# Mutating a minibinder against a pyridoxamine 5'-phosphate oxidase N-terminal domain-containing protein

The target was a pyridoxamine 5'-phosphate oxidase N-terminal domain-containing protein, or possibly one domain of it.

Target sequence: MAKMPKEVIDLFQDASVPKMVATVDKKGELNVTPKTSMTAVDAETLAFADLYGKTTRTFKNLEETKKVAIVAVKIPIAPPFTTIQVKGTFQKYETSGPLFDKFAEGLKKAMGVDITGVGVVHVDSIFSQAPQDKGKKLA

The starting design was a 65-residue minibinder: MSKQEEFERYLREVTAAKEAGDKEAISRVNKKYIKDNKPDPDSDGPFDDILLLFAPEFNDFMNKR

Backbone model:
């Protein structure tokens, strides 16, 4: 089990940083898509909103295999570059409770839309993929 | 209308609604685009929550100390 250092938490909480989510189905077929609501909710947990009642390929894969890899990519015009991969386990899909309520309020305030749930991911391991770090495992 | 033209129209409309401070229009424009562009279950496309790049106040709300 890995704790994200502050720099990684900040990266995942940065609105300008794309977060790409990789999942796999039971046959080994991959899916990769952005999930821009992805954020760090504590040092061991990432979460993201779902608007579609778990009908996306992402959630179908997460329910089948629980496996997820998430890359946050920040490439400024000049170095240092910051790119983090988190490997994680899908824990649950929340439709109520404090975390759900916070995501629901956030989406309502920002866009005036409703959510159907929140995907919760436990952080298993953390890697820097920035060129200066050569894939270094951070935790 | 092509999907590119539809997205460009969405961006113009949501931007205009935000500049006007029209929360009801923001909600209406976002709900319509999401309804009309539901993700493909084989690929999640179109980028199903990419629209938050155009509403960064979500992250400000979620990540307050």
């Amino acid at each position: 089990m890995a704790k994200m250092p502050k720099e990684v938490i900040d990266l995942f909480q940065d609105a300008s940083v794309p977060k790409m989510v990789a999942t796999v189905d039971k046959k080994g077929e991959l899916n990769v898509t952005p999930k821009t609501s992805m954020t760090a909710v504590d040092a061991e947990t990432l979460a993201f909103a779902d608007l579609y009642g778990k009908t996306t390929r992402t959630f179908k894969n997460l329910e089948e295999t629980k496996k997820v890899a998430i890359v946050a990519v920040k490439i400024p015009i000049a170095p240092p570059f910051t790119t983090i991969q988190v490997k994680g386990t899908f824990q649950k899909y929340e439709t109520s409770g404090p975390l759900f309520d916070k995501f629901a309020e956030g989406l309502k305030k920002a866009m005036g839309v409703d959510i159907t749930g929140v995907g919760v991911v436990h952080v298993d391991s953390i890697f820097s993929q920035a060129p200066q770090d050569k894939g270094k495992k951070l935790a | 209308m092509s999907k590119q033209e539809e997205f460009e129209r969405y961006l113009r409309e949501v931007t205009a609604a935000k500049e006007a401070g029209d929360k009801e229009a923001i909600s209406r424009v976002n709900k319509k685009y999401i309804k009309d562009n539901k993700p493909d279950p084989d690929s999640d496309g179109p980028f199903d929550d990419i629209l938050l790049l155009f509403a960064p106040e979500f992250n400000d709300f979620m990540n307050k100390r």

The target site had a largely polar side, made of Q13 to S16, T33 to S37 and T55 to K60. Next to it lay a more hydrophobic surface formed by A49, L51, Y52, F103, L107, M111 and V113. The binder covered the site with helix 2, helix 3 and the loop between them.

Every structure and effect described here was computed rather than measured. Mutations are always in the binder, and each variant was built on and compared with the baseline, meaning the best design up to that point.

## Variant 1: D44Q/F58S

Binder loop residue D44 formed a salt bridge with target K35 and hydrogen bonds with R57 and T58. F58, in helix 3, rested against target S37, F103, G106 and L107.

The pair was predicted to impair binding severely and was dropped. The binder shifted, Q44 found no stable partner, and S58 reached only target L107. Losing either the polar network or the aromatic packing could have been responsible.

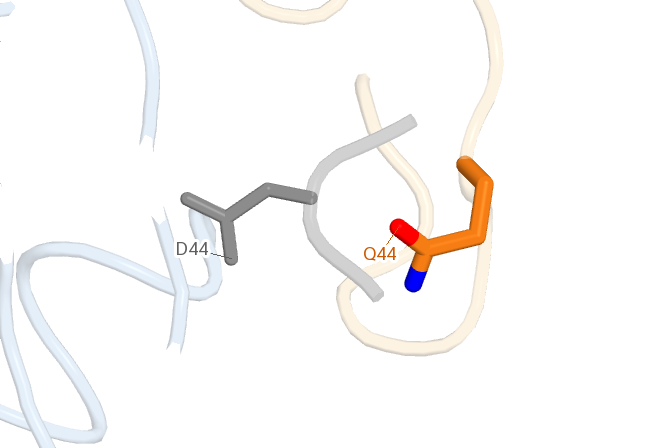
D44Q is shown with the old binder overlaid on the new pose and no target residue near enough to draw; in close-ups, old side chains are gray, new ones orange and target residues blue. Here and below, any dashes link polar atoms that lie close in one sampled model; a bond that most other predictions lack is treated as absent in the text.

## Variant 2: L53Y

L53, in helix 3, leaned on target T36. Tyrosine was predicted to be harmless but no help, so leucine stayed. The new ring only grazed T36, suggesting that this contact contributed little.

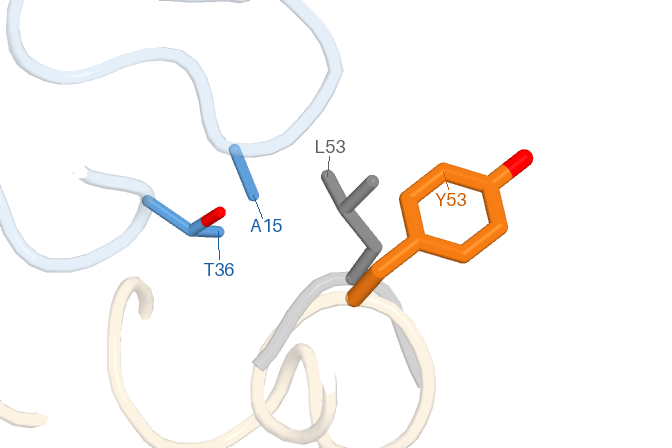
L53Y is shown with target A15 and T36.

## Variant 3: I34E/K38G

I34, in helix 2, sat against target L51, Y52 and V113, while binder loop residue K38 just brushed Y52.

This combination was predicted to be harmful and was discarded. E34 kept only target Y52, and G38 stayed marginal. A carboxylate probably suited that hydrophobic patch poorly, though glycine may also have loosened the loop.

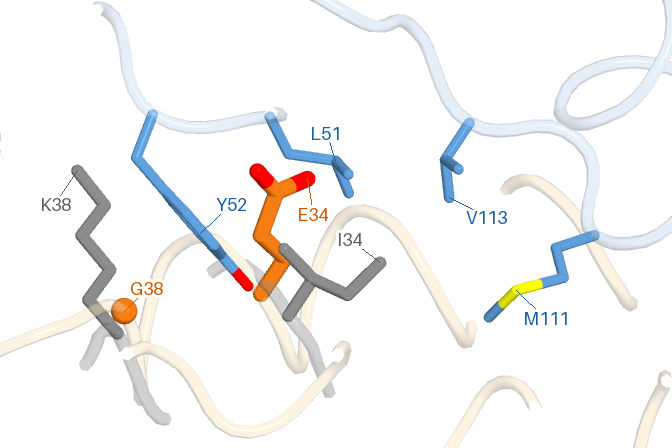
I34E/K38G is shown with target L51, Y52, M111 and V113.

## Variant 4: D49Y

D49, in helix 3, touched target K35 and hydrogen-bonded to the backbone of T36 and S37, as well as the S37 side chain.

Tyrosine was predicted to improve binding, and this variant became the baseline. Y49 itself held no consistent contact, but binder K31 gained a salt bridge to target D114, and the loop backbone made new hydrogen bonds to target R57 and K60. Aspartate is costly to strip of water, so removing it may have let the binder settle better despite the lost bonds.

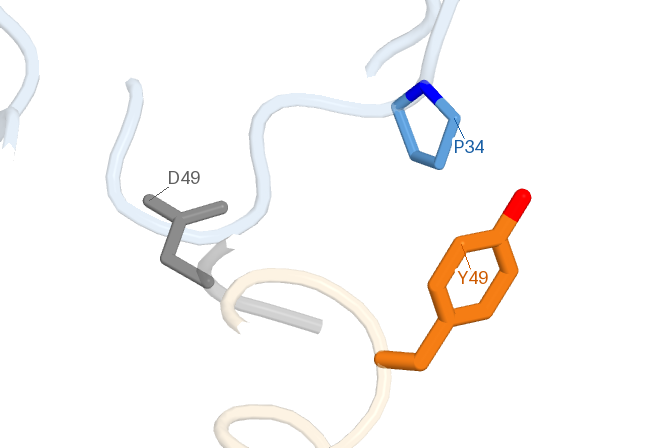
D49Y is shown with target P34, with the old binder overlaid on the new pose.

## Variant 5: D44N/F61W

Binder D44 now hydrogen-bonded to target N31 and T58 and still paired with K35. F61, late in helix 3, lay along target K102, E105, G106 and K109.

Together the mutations were predicted to be helpful, and both joined D49Y in the baseline. N44 hydrogen-bonded to target T33, K35 and the P34 backbone, while W61 covered target G106 and K109. Unlike aspartate, asparagine can donate a hydrogen bond to a backbone carbonyl, and tryptophan offers a broad face to a lysine's aliphatic stem. Either could explain the gain, as neither was tried alone.

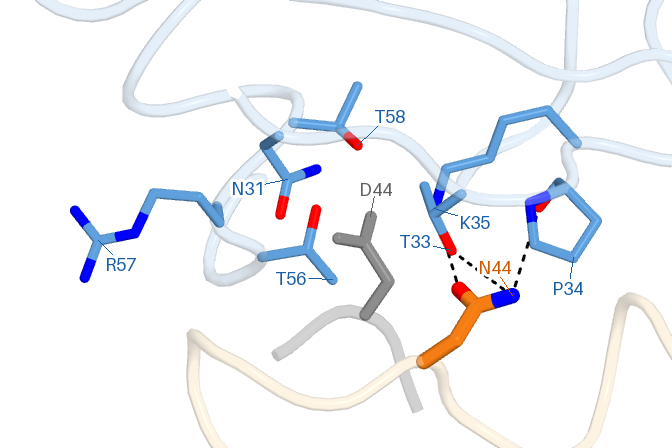
D44N is shown with target N31, T33, P34, K35, T56, R57 and T58.

## Variant 6: D48V

D48, early in helix 3, contacted target P34, formed a salt bridge with K35 and hydrogen-bonded to T36 through both side chain and backbone.

Valine was predicted to be very harmful, so aspartate remained. V48 touched target P34 and T36 but made none of the polar bonds. Nonpolar contact apparently could not replace them.

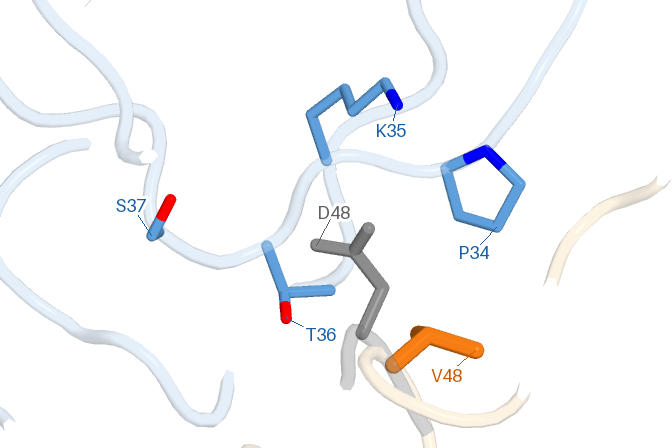
D48V is shown with target P34, K35, T36 and S37.

## Variant 7: I34T/F58L

In this baseline, binder I34 met target L51 and V113, and binder F58 nestled among target A15, S37, F103 and L107.

The double mutation was predicted to impair binding and was not kept. T34 lost target V113, while L58 gave up S37 and F103 and picked up A110. Both smaller side chains probably filled their spaces less well, but their effects could not be separated.

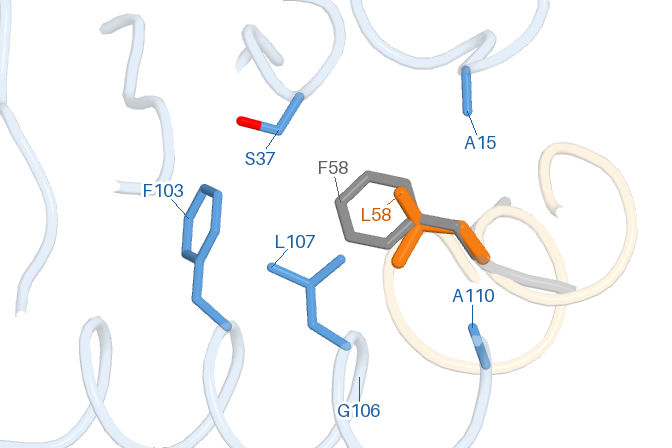
F58L is shown with target A15, S37, F103, G106, L107 and A110.

## Variant 8: N44D/G45R

Binder N44 was bonded to target T33, P34 and K35, and its loop neighbor G45 hardly reached target Y52.

Binding was predicted to be greatly impaired, and the baseline stood. D44 returned to its salt bridge with target K35 and its bonds with R57 and T58, while R45 gained no real contact. Binder F47 also lost target S37. This fit a preference for asparagine at 44, but replacing a flexible glycine could equally have strained the loop.

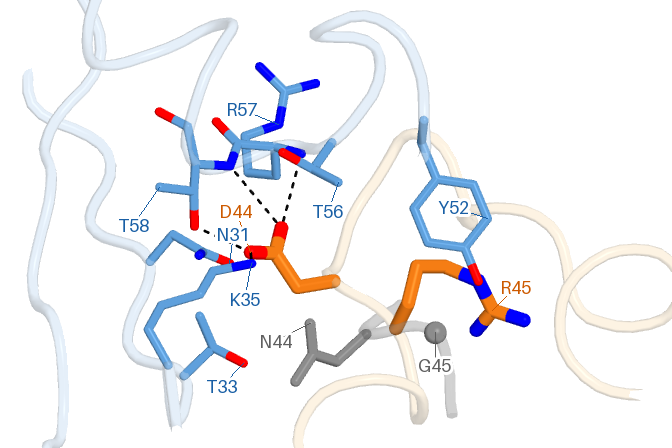
N44D/G45R is shown with target N31, T33, K35, Y52, T56, R57 and T58.

## Variant 9: L52V

Binder L52, in helix 3, rested on target T36. Shortening it was predicted to be neutral, and the baseline was unchanged. V52 only skimmed target A15 and T36, so close packing here seemed dispensable.

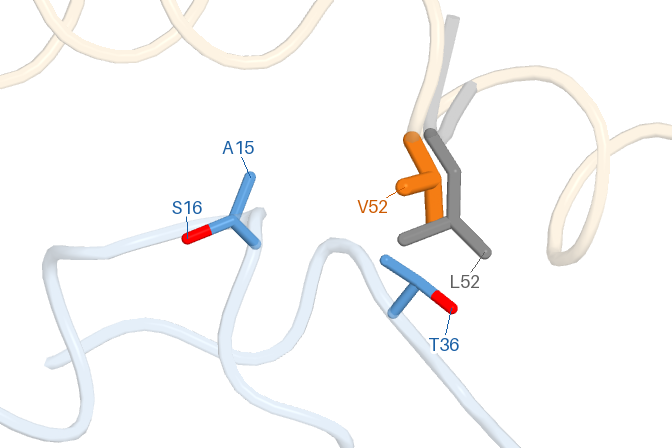
L52V is shown with target A15, S16 and T36.

## Variant 10: L11M

L11 sat in helix 1 without any persistent target contact. Methionine was predicted to make no real difference and was not adopted. It did not engage the target either, as expected for a position outside the interface.

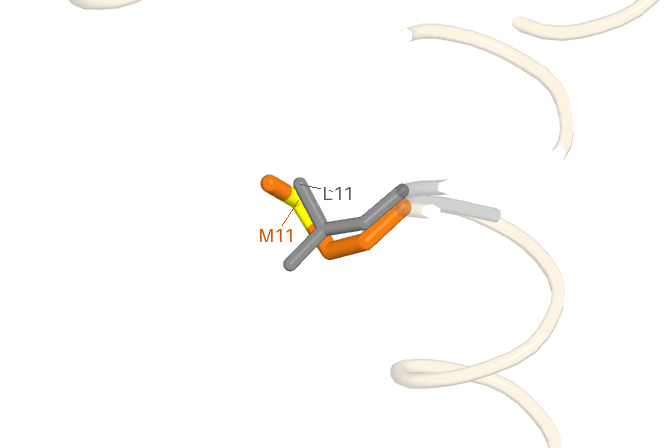
L11M is shown with no target residue close enough to draw.

## Variant 11: I34L

Binder I34 spanned target L51 and V113. Its isomer leucine was predicted to be harmless, although isoleucine was retained. L34 contacted only V113. Alongside the glutamate and threonine variants, this hinted that hydrophobic bulk mattered more than exact shape, though each of those carried a second mutation.

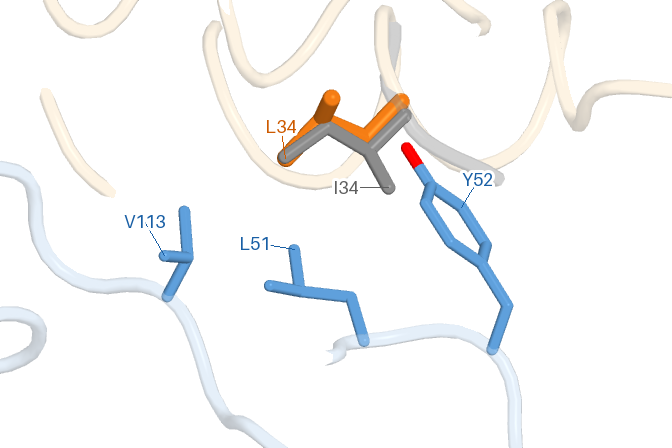
I34L is shown with target L51, Y52 and V113.

## Variant 12: F47E/D48S

F47, in helix 3, filled a pocket lined by target S37, A49, L51, L107 and M111. Beside it, binder D48 held target K35 and T36.

The changes were predicted to be harmful and were left behind. E47 kept target L51 and hydrogen-bonded to Y52 but lost the rest of the pocket. S48 lacked the salt bridge, yet bonded to target P34 and T36. Those polar bonds may explain why the penalty was milder than for D48V alone.

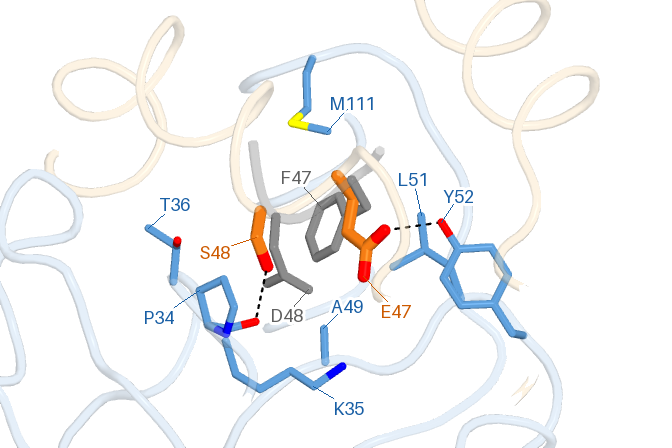
F47E/D48S is shown with target P34, K35, T36, A49, L51, Y52 and M111.

## Variant 13: N30R/K38R

N30, in helix 2, hydrogen-bonded to the backbone of target M111, and binder K38 lay at the fringe of target Y52.

The two arginines were predicted to impair binding sharply and were rejected. The binder could not be placed reliably, so there were no new contacts to interpret. Arginine may have been too long for position 30, but that remained a guess.

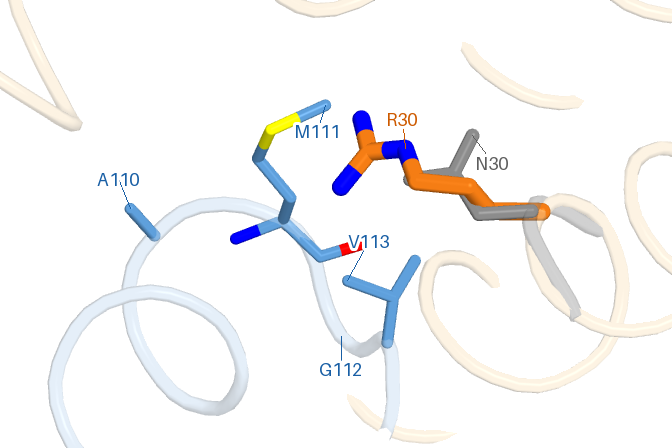
N30R is shown with target A110, M111, G112 and V113.

## Variant 14: F47N

Here binder F47, in its pocket between target S37, A49, L51, L107 and M111, was changed alone.

Asparagine was predicted to be highly harmful, and phenylalanine stayed. N47 contacted only target Y52, with a hydrogen bond, and the salt bridge from binder K31 to target D114 disappeared. A small polar group most likely left the hydrophobic pocket unfilled. The contacts did not clearly explain why F47E/D48S had cost less.

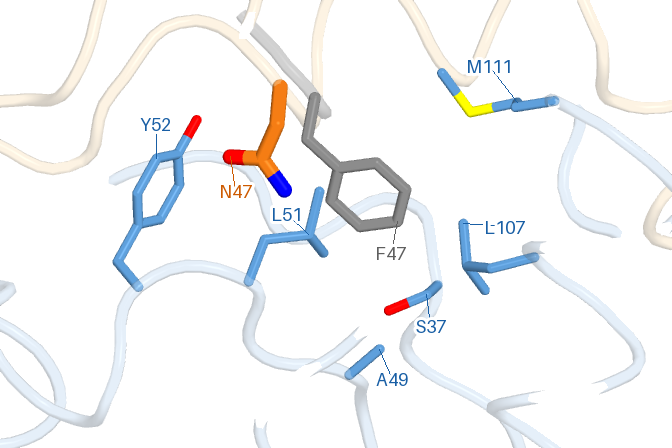
F47N is shown with target S37, A49, L51, Y52, L107 and M111.

## Variant 15: P39I/P41R

Both prolines belonged to the binder loop. P39 lay against target Y52, while P41 touched target K60 and shared a backbone hydrogen bond with R57.

Replacing them was predicted to impair binding, so both were kept. I39 still met Y52, but R41 had no lasting contact. The prolines may have held the loop in shape, and arginine may also have been unwelcome near the target's positive R57 and K60.

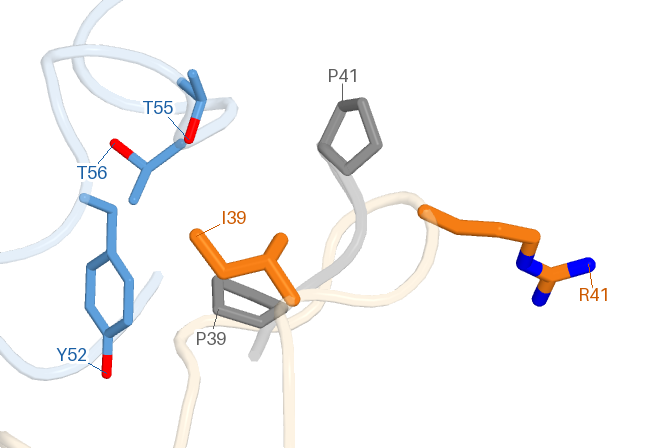
P39I/P41R is shown with target Y52, T55 and T56, with the old binder overlaid on the new pose.

## Variant 16: F47M

The ring of binder F47 reached from target S37, A49 and L51 across to L107 and M111.

Methionine was predicted to be harmful, though less so than asparagine, and was not carried forward. M47 retained only target L51, plus a hydrogen bond from its backbone to Y52. Hydrophobicity alone seemed insufficient, with the pocket favoring a broad, rigid ring.

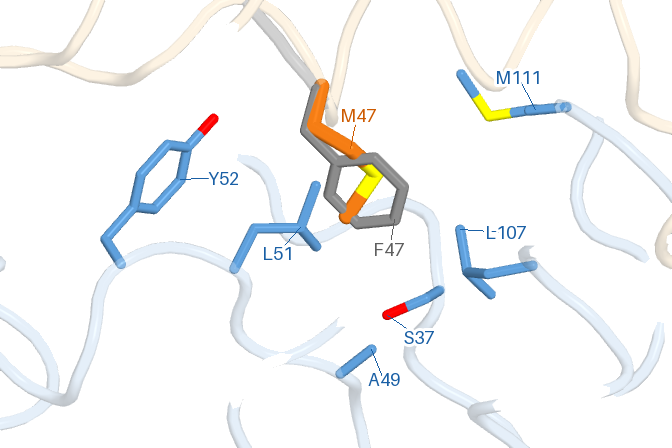
F47M is shown with target S37, A49, L51, Y52, L107 and M111.

## Variant 17: F58Y/N59D

Binder F58 contacted target A15, S37, F103 and L107. Next along helix 3, N59 hydrogen-bonded to target D14 and the A15 backbone.

The pair was predicted to leave binding about the same, and the baseline held. Y58 lost target F103 but added a hydrogen bond to the S37 backbone. D59 kept the A15 bond while bringing its negative charge close to target D14. Both mutations may have been tolerated, or a gain may have offset a loss.

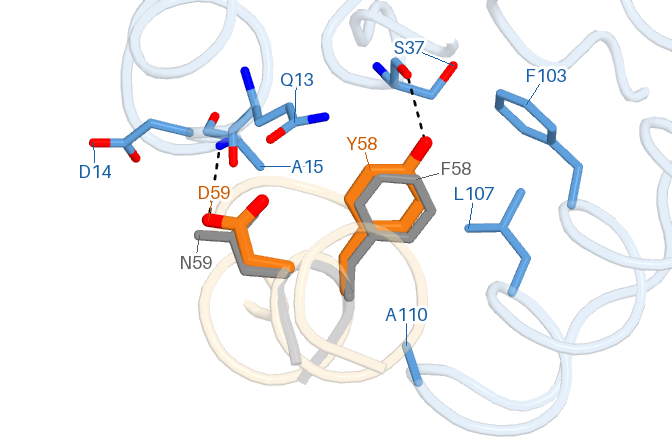
F58Y/N59D is shown with target Q13, D14, A15, S37, F103, L107 and A110.

## The resulting design: D44N/D49Y/F61W

The best design was variant 5, which was predicted to bind far better than the start.

Final sequence: MSKQEEFERYLREVTAAKEAGDKEAISRVNKKYIKDNKPDPDSNGPFDYILLLFAPEFNDWMNKR

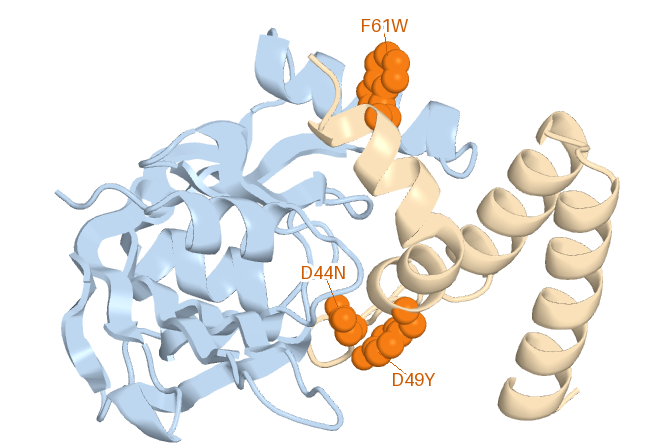
The final complex is shown with the target pale blue, the binder pale orange and the D44N/D49Y/F61W side chains as orange spheres.

## What this target wants from a binder

The predictions favored an aromatic anchor beside a polar one. The clearest evidence came from single mutations: binder F47 suited the pocket around target L51, L107 and M111, and binder D48 suited target K35 and T36. At binder position 49, tyrosine was preferred to aspartate, even though it ended up touching only target P34.

Paired mutations gave less certain support for an aromatic residue at binder 58 against target L107, and for a bulky aliphatic residue at 34 against target V113, where leucine served as well as isoleucine. They also favored N44 together with W61, and keeping binder N30, P39, P41 and G45. Binder positions 11, 52 and 53 tolerated the one substitution tried at each.

The predictions argued against polar or flexible replacements for F47, a nonpolar residue in place of D48, smaller side chains at 34 and 58, and replacing the loop's prolines or glycine.